User: How does a binder grip a surface where positively charged arginines sit among aromatic and aliphatic side chains? The target is a bacterial Mut7-C RNAse domain-containing protein, and the binder is a 74-residue minibinder.

Target sequence: MPRFLTDVMLERLARWLRVLDVDVESAGARAPDRDLVRRAAAERRVLLTRDRRLPGEHRAAPGEHLVVRSAAPLAHLAEVVQRFGIRAPAELFTRCLLCNVPLEPGPGVGVAQPARRCPRCGRLYWEGSHTRRMRAALARVLGDTPGA

Starting binder: DPELERALAELARAAGSWRGMHAVADRYARRLDAPGTTQYDVDLAEELPEPPDPDDLRDFEIFIRFIFRNPGRR

Predicted starting complex, target first:
């Protein structure tokens, strides 16, 4: 499974990838371009960017970056999934969308379904109607096969 | 609990709006020093094809009831 670094323009893409249990770090709002390329190389991460000049100007290696070309975050996700062969994980929502760390078991949230929590920020995650909607959106990105 | 009933009434008035419901839940989570949840992340929710419905409202109600029973401990 590749690991990624996104620039600040792609924060929603990073969060969608984390729903798929993909390790994605986000750059800060003021990170210079050369720092992004250097960090991606040092951390062995694929750089995701909208800036078509950044890889060439900073000698990013072929195959270690992707310049996303579509306009919408779910379309960005489709580009990444297709380019890197990302498959559906065994479970969704197992990684903190903000902290990029694996979630741990958490207290129940008033219902029978167990919750998970982020060990870094303490946020709680549980299954509900909006996770069903997010799963449906992700199914179109991951499993849109012609046999339907 | 009168404050819980107020919170639920505020949430009900925000029904149909991802940003509205998220703002209510976030405000009370902060007031109670309770953890928030990114499952109600307004930016991702707004990318979904449909606006919130009564099931989404119920999920926010479950969260609000939870934080009133489990205020922050730090």
């Amino acid at each position: 499974m590749p690991r990624f670094l996104t620039d600040v323009m792609l924060e929603r893409l990073a969060r969608w990838l984390r729903v798929l249990d993909v390790d994605v770090e986000s750059a800060g709002a003021r990170a210079p371009d050369r720092d992004l390329v250097r960090r991606a190389a040092a951390e062995r991460r694929v750089l995701l960017t909208r800036d078509r000049r950044l890889p060439g100007e900073h000698r990013a290696a072929p195959g270690e970056h992707l310049v996303v070309r579509s306009a919408a975050p779910l379309a960005h996700l489709a580009e990444v999934v297709q380019r890197f062969g990302i498959r559906a994980p065994a479970e969704l929502f197992t990684r903190c969308l903000l902290c990029n760390v694996p979630l741990e078991p958490g207290p129940g949230v008033g219902v029978a379904q167990p919750a998970r929590r982020c060990p870094r920020c303490g946020r709680l995650y549980w299954e509900g109607s909006h996770t069903r909607r997010m799963r449906a959106a992700l199914a179109r990105v991951l499993g849109d096969t012609p046999g339907a | 609990d009168p404050e819980l009933e107020r919170a639920l009434a505020e949430l009900a008035r925000a029904a149909g709006s991802w940003r509205g419901m998220h703002a209510v839940a976030d405000r009370y989570a902060r007031r109670l020093d309770a953890p928030g949840t990114t499952q109600y992340d307004v930016d991702l929710a707004e990318e979904l094809p449909e606006p919130p419905d009564p099931d989404d409202l119920r999920d926010f109600e479950i969260f609000i009831r939870f934080i009133f029973r489990n205020p922050g401990r730090r």

Expert: It has to cover greasy surface while leaving charged groups access to water or a polar partner. Each round makes one or more swaps in the parent sequence, meaning the best binder so far. All structures and binding changes here are computed, and none is confirmed by measurement.

User: What happens to binding when the binder carries p.Ala45Leu?

Expert: Binding is predicted to improve. Ala45, in the binder's third helix, has no steady target contact, whereas leucine reaches target His130 and Met134. That added packing probably outweighs a lost hydrogen bond from binder Thr37 to the backbone of target Leu124. Leu45 joins the parent sequence.

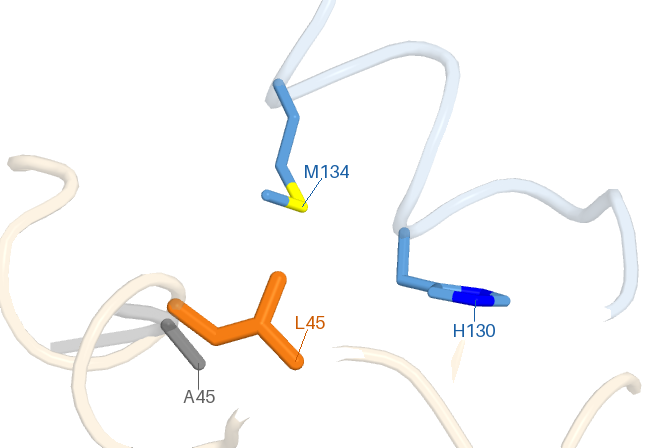
The p.Ala45Leu swap beside target His130 and Met134, with the old side chain gray, the new one orange and target residues blue. Each close-up shows one of several predicted models, with close polar atoms joined by dashes; the text counts only contacts that most of the models share.

User: Is binding gained or reduced with p.Asp59Tyr?

Expert: Reduced, by prediction. Asp59, in the binder's fourth helix, lies against target Trp126 and Gly128. Tyrosine keeps the tryptophan contact but trades Gly128 for His130. A small polar group may suit this target loop better than a ring. The parent sequence stands.

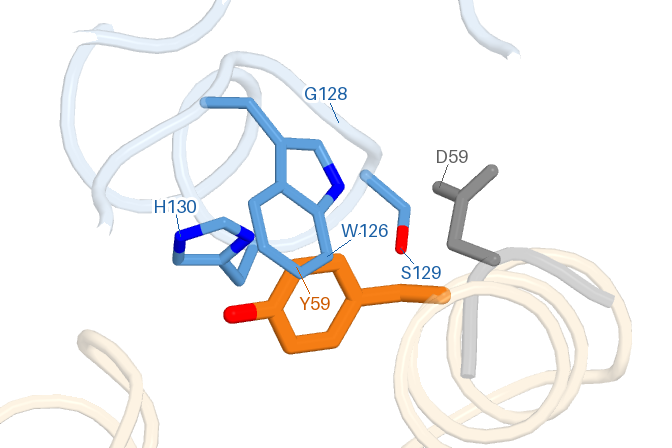
The p.Asp59Tyr swap with target Trp126, Gly128, Ser129 and His130.

User: Is combining p.Tyr40Thr, p.Phe63Gln and p.Phe66Tyr likely to hurt the interaction?

Expert: Yes, it is predicted to, so the set is dropped. Binder loop position 40 exchanges target His130 for Arg15, Gln63 only grazes the target Trp126 that phenylalanine covers, and Tyr66 loses target Gly108. Reduced aromatic packing is a plausible cause, though no single swap can be blamed.

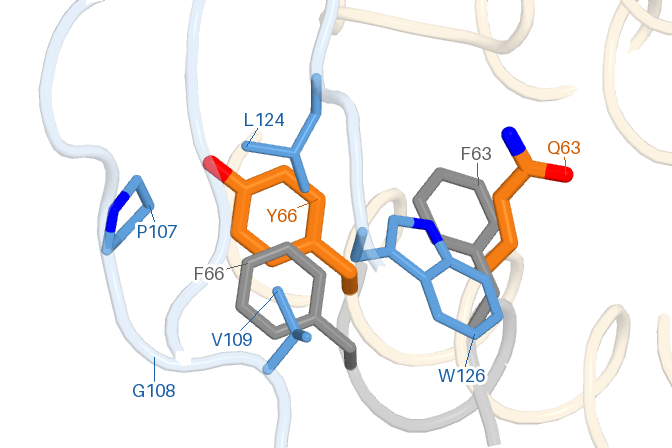
The p.Phe66Tyr and p.Phe63Gln swaps with target Pro107, Gly108, Val109, Leu124 and Trp126.

User: Is the effect of p.Leu48Trp on affinity positive, negative or null?

Expert: Negative, as modelled. Leu48, in a binder loop, rests on target Trp16, Arg133 and Met134. Tryptophan loses Met134, and so does binder Leu44, suggesting that the bulky ring disturbs a shared hydrophobic patch. Leucine stays.

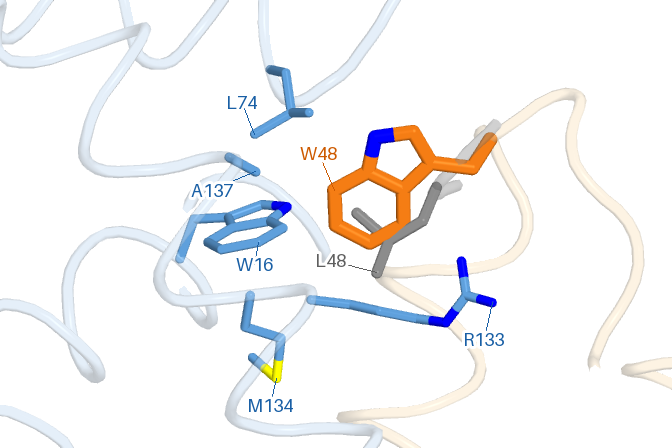
The p.Leu48Trp swap with target Trp16, Arg133 and Met134.

User: Tell me if p.Asp56Gln compromises binding.

Expert: Yes, predicted binding is compromised. Asp56, in the binder's fourth helix, forms a salt bridge with target Arg133 and a side-chain hydrogen bond to target Ser129. Neutral glutamine keeps a backbone bond to that serine but loses both side-chain interactions, which probably explains the decline. Aspartate stays.

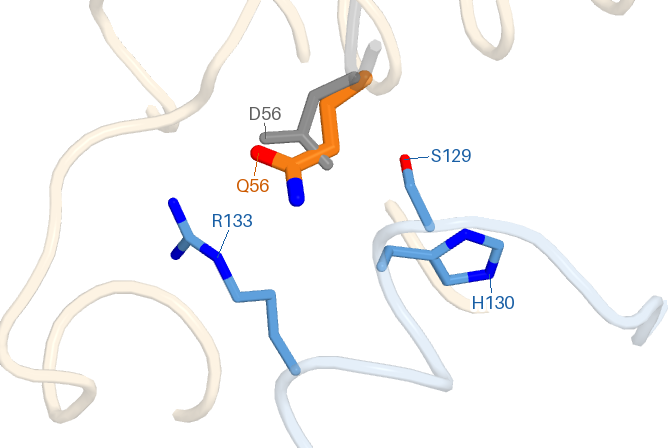
The p.Asp56Gln swap with target Ser129, His130 and Arg133.

User: True or false: p.Thr38Val, p.Leu44Tyr and p.Asp55Ser together would boost affinity.

Expert: False; computed affinity goes down, and the parent sequence stands. Leu44, in the binder's third helix, touches target Arg12, Arg15, Trp16 and Met134, while tyrosine keeps only the arginines. Binder position 55 loses its backbone bond to target Ser129, and position 38 remains peripheral. Either loss could contribute.

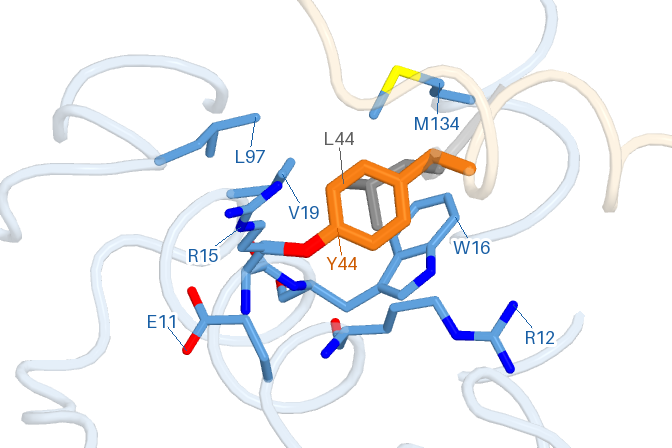
The p.Leu44Tyr swap with target Arg12, Arg15, Trp16 and Met134.

User: What happens to binding with p.Glu50Val?

Expert: It is expected to deteriorate, so the swap is dropped. Binder loop residue Glu50 only brushes target Arg133. Valine packs against that arginine, but binder Asp56 stops doing so. This trade does not clearly explain the result.

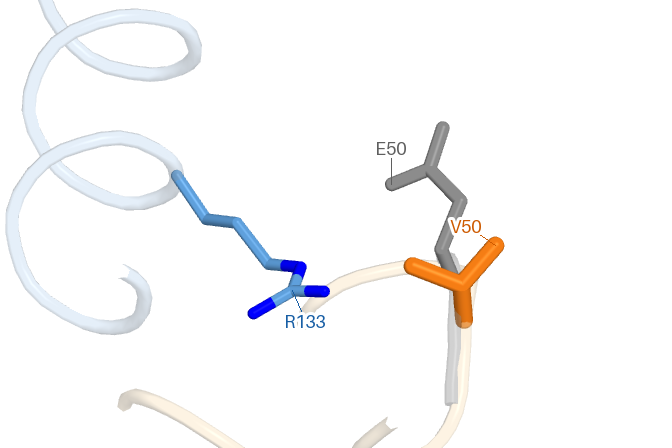
The p.Glu50Val swap with target Arg133.

User: Is binding gained or reduced with p.Leu44Arg?

Expert: Greatly reduced, in the prediction. Leucine's packing gives way to a positive charge near target Arg12. The binder shifts, its Asp43 loses a salt bridge to target Arg15, and its Leu45 leaves target His130. Charge repulsion probably compounds the loss of hydrophobic contact. Leucine stays.

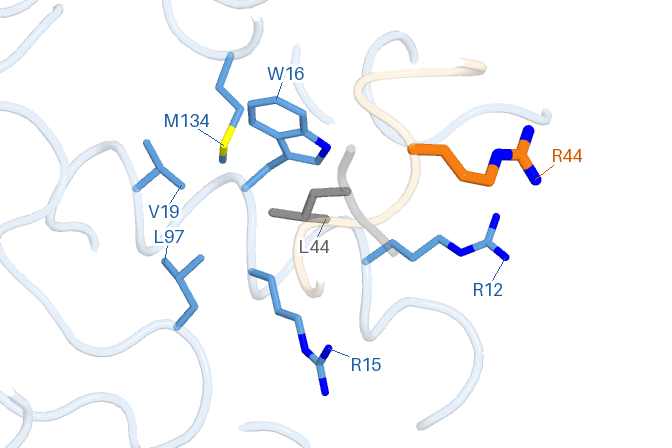
The p.Leu44Arg swap with target Arg12, Arg15, Trp16 and Met134.

User: Is p.Leu45Val likely to hurt the interaction?

Expert: Yes, the modelled interaction suffers. Valine still touches target His130 and Met134, but binder Leu48, Asp56 and Asp59 lose packing against target Trp16, Arg133 and Gly128, respectively. Shorter and less suited to a helix, valine may seat the surrounding interface less well. The parent sequence keeps Leu45.

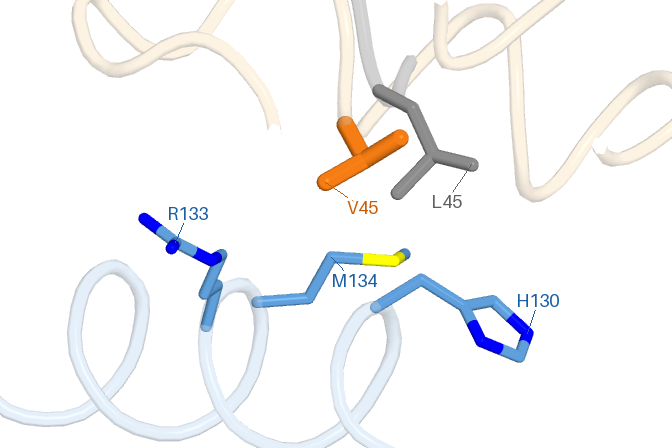
The p.Leu45Val swap with target His130, Arg133 and Met134.

User: Is the joint effect of p.Tyr40Gln, p.Asp43Asn and p.Leu44Ala positive, negative or null?

Expert: Strongly negative, by prediction, and none is kept. The variant cannot be placed reliably on the target, so its contacts are unknown. It removes a ring that meets target Leu97 and His130, a charge paired with target Arg15, and a leucine reaching target Trp16 and Met134, perhaps too much support to lose at once.

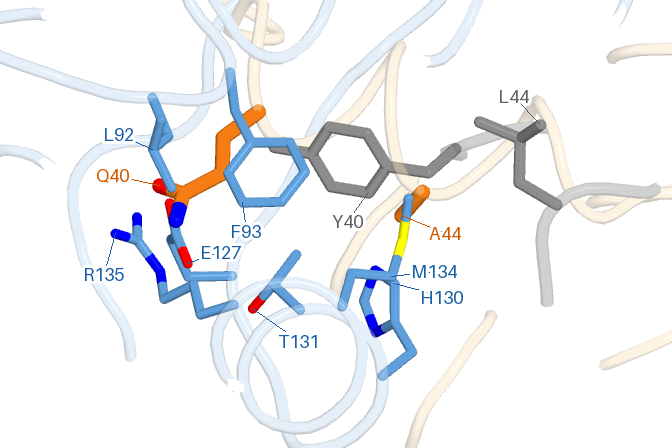
The p.Leu44Ala and p.Tyr40Gln swaps, overlaid on the parent sequence's pose, with target His130, Thr131 and Met134.

User: Tell me if p.Gln39Asp compromises binding.

Expert: No, predicted binding is about level. Binder loop residue Gln39 skims target Leu124, Tyr125 and Trp126, and aspartate merely skims target Arg123. Neither seems to contribute much, and packing gains and losses elsewhere may cancel. The parent sequence is unchanged.

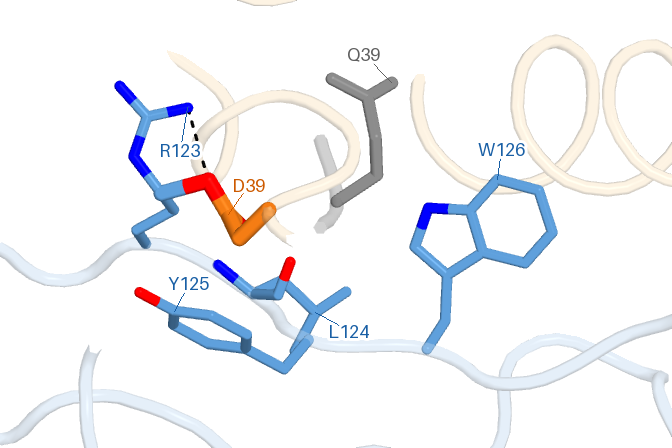
The p.Gln39Asp swap with target Arg123, Leu124, Tyr125 and Trp126.

User: True or false: p.Pro51Ala, p.Asp55Asn and p.Phe66Ile would boost affinity.

Expert: False; predicted affinity falls sharply, and the set is dropped. Contacts at binder positions 51 and 55 are unchanged. Phe66, in the binder's fourth helix, spans target Pro107, Gly108, Val109 and Leu124, a patch that isoleucine hardly reaches. That points toward the lost ring, although its effect is not isolated.

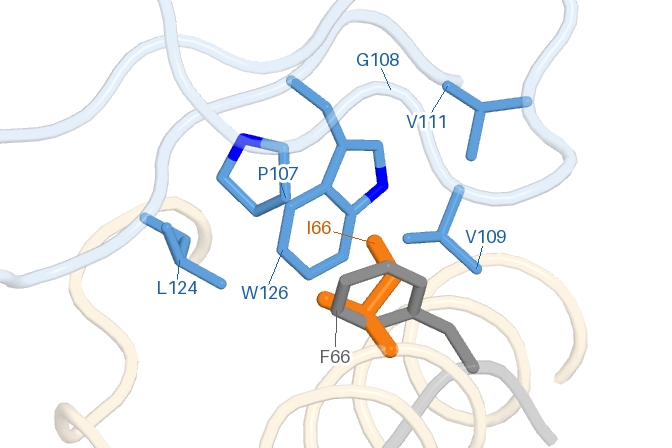
The p.Phe66Ile swap with target Pro107, Gly108, Val109 and Leu124.

User: What happens when the binder carries p.Pro51Gln, p.Pro52Gln and p.Asp59Trp?

Expert: Binding is predicted to deteriorate. Binder Gln51 leans on target Arg133, Gln52 finds no steady partner, and Trp59 keeps target Trp126 while trading Gly128 for Val111. Removing the prolines may loosen the binder loop, and tryptophan may be too large for its site. The parent sequence stands.

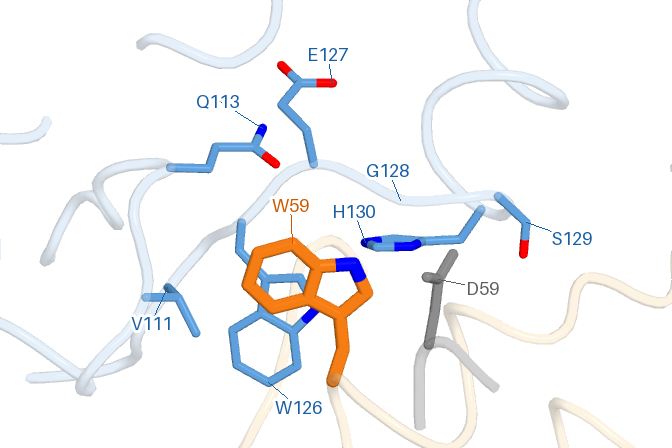
The p.Asp59Trp swap with target Val111, Trp126 and Gly128.

User: Is binding gained or reduced with p.Asp56His?

Expert: Reduced, as computed. Histidine hydrogen-bonds to target Ser129 and Arg133 and packs against both, but the salt bridge is gone. Together with the glutamine result, this suggests that the negative charge itself matters. Aspartate stays.

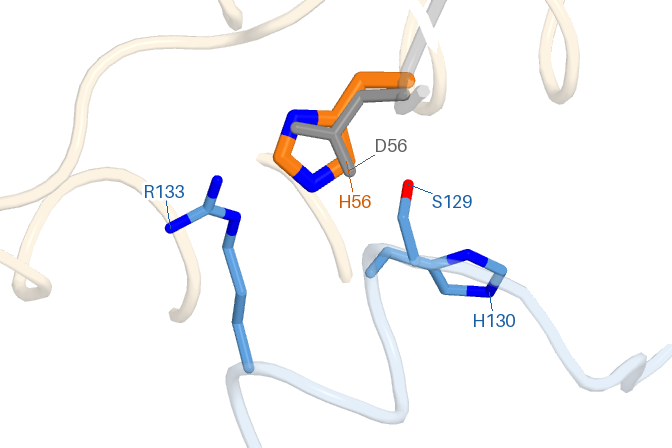
The p.Asp56His swap with target Ser129, His130 and Arg133.

User: Are p.Asp53Thr, p.Asp56Phe and p.Asp59Glu together likely to hurt?

Expert: Yes, weaker binding is expected, so none is kept. Binder positions 53 and 56 both lose salt bridges to target Arg133, with Phe56 resting on target His130 instead. Binder Glu59 keeps target Gly128 but loses Trp126. Stripping acidic partners from the arginine is a likely contributor.

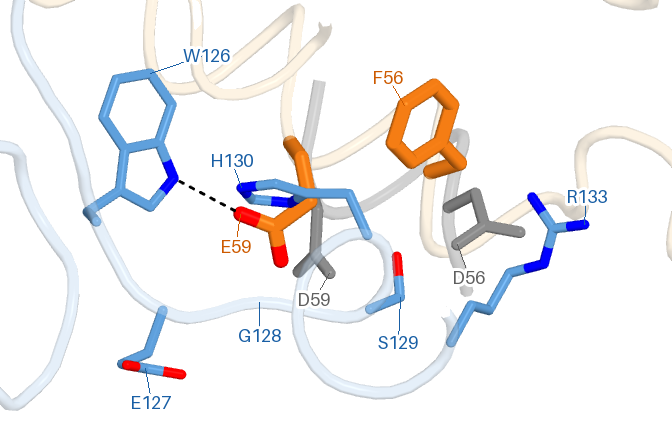
The p.Asp59Glu and p.Asp56Phe swaps with target Trp126, Gly128, His130 and Arg133.

User: Is the effect of p.Gln39Met, p.Leu45Met and p.Asp56Ser positive, negative or null?

Expert: Negative, in the prediction. Binder Met39 gains packing against target Trp126 and His130, and Met45 keeps leucine's partners. Binder Ser56 still bonds to target Ser129 but loses Arg133. This fits a need for charge at position 56, though the methionines may share the blame. The parent sequence stands.

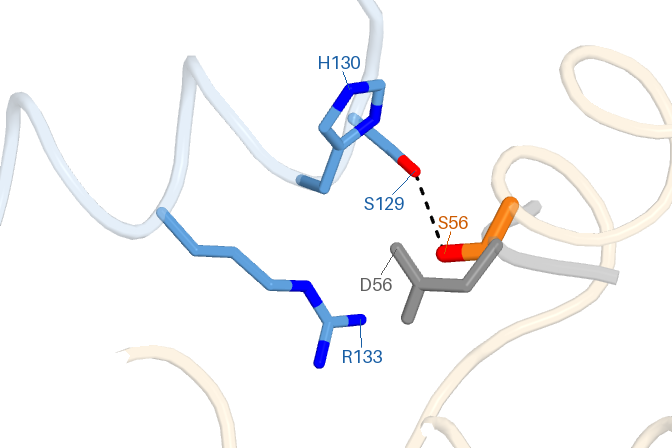
The p.Asp56Ser swap with target Ser129, His130 and Arg133.

User: Tell me if p.Tyr40Phe, p.Leu44Tyr and p.Glu47Lys compromise binding.

Expert: Yes, modelled binding is compromised, and the set is dropped. The binder shifts, with its Phe40 trading target Leu97 for Met134 and its Tyr44 losing target Arg12 and Arg15. Glu47, in the binder's third helix, pairs with target Arg12 and contacts Trp16 and Pro73, whereas lysine holds none of them. Reversed charge and added bulk may both count.

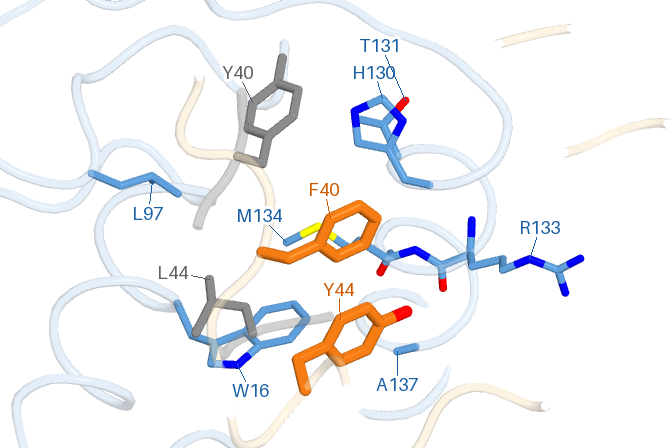
The p.Leu44Tyr and p.Tyr40Phe swaps with target Trp16, Leu97, His130 and Met134.

User: True or false: p.Gly36Val, p.Gln39Pro and p.Glu50Pro would boost affinity.

Expert: True, predicted affinity goes up, and all three enter the parent sequence. These binder loop positions start with only glancing contacts. Now Val36 sits on target Leu124, Pro39 sits on target Trp126, and the Pro50 backbone hydrogen-bonds to target Arg133. Binder Asp41 also gains a salt bridge to target Arg123. Stiffer loops may help, but no swap earns the credit alone.

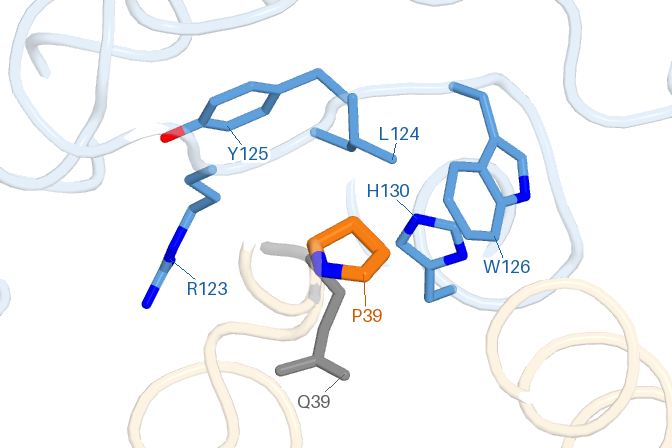
The p.Gln39Pro swap with target Arg123, Leu124, Tyr125 and Trp126.

User: What happens to binding with p.Pro39Glu, p.Pro52Asp and p.Asp59Tyr?

Expert: It is predicted to deteriorate greatly, so none is kept. In this parent sequence, binder Asp59 hydrogen-bonds to target Trp126, Ser129 and His130, whereas tyrosine only touches target Val111. Binder Glu39 replaces packing against target Trp126 with hydrogen bonds to Leu124 and His130, and binder Asp52 has no steady contact. The lost aspartate network probably contributes, since tyrosine alone is also unfavorable in the earlier background.

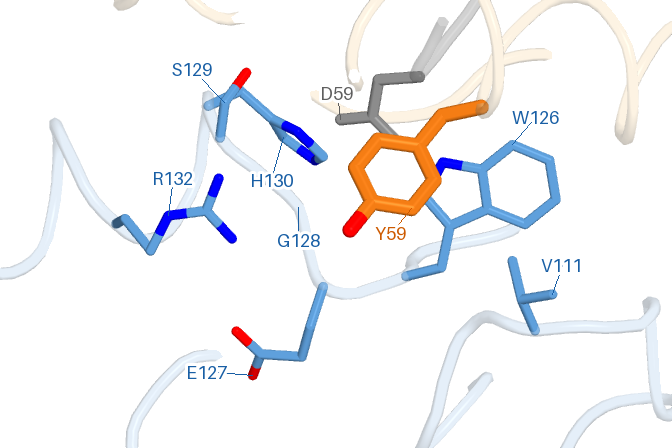
The p.Asp59Tyr swap with target Val111, Trp126, Ser129 and His130.

User: Which design comes out best overall?

Expert: The one carrying p.Gly36Val, p.Gln39Pro, p.Ala45Leu and p.Glu50Pro. Its predicted binding is far better than the starting binder's, and its interface is modelled with confidence.

Final binder: DPELERALAELARAAGSWRGMHAVADRYARRLDAPVTTPYDVDLLEELPPPPDPDDLRDFEIFIRFIFRNPGRR

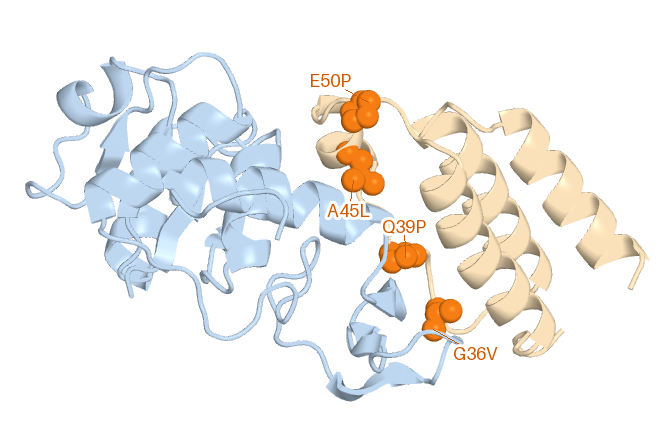
The whole final complex, with the target pale blue, the binder pale orange and side chains that differ from the start as orange spheres.

User: What does this target want from a binder?

Expert: The predictions favor a hydrophobic center flanked by acids. Binder leucines at 44, 45 and 48 together cover target Trp16, His130 and Met134. On one side, binder Asp41, Asp43 and Glu47 pair with target Arg12, Arg15 and Arg123 as a group. On the other, binder Asp53 and Asp56 hold target Arg133, with the clearest case for charge at 56, while the compact binder Asp59 hydrogen-bonds around target Ser129.

Support for the remaining positions comes from combined swaps. It favors binder Phe63 on target Trp126, binder Phe66 across target Pro107, Val109 and Leu124, and binder Tyr40 on target His130, along with Val36, Pro39 and Pro50 as a set in the binder's loops.

The predictions argue against positive charge near target Arg12, a neutral residue at binder position 56, a side chain smaller than leucine at 45, and bulky rings at 48, 59 and probably 44.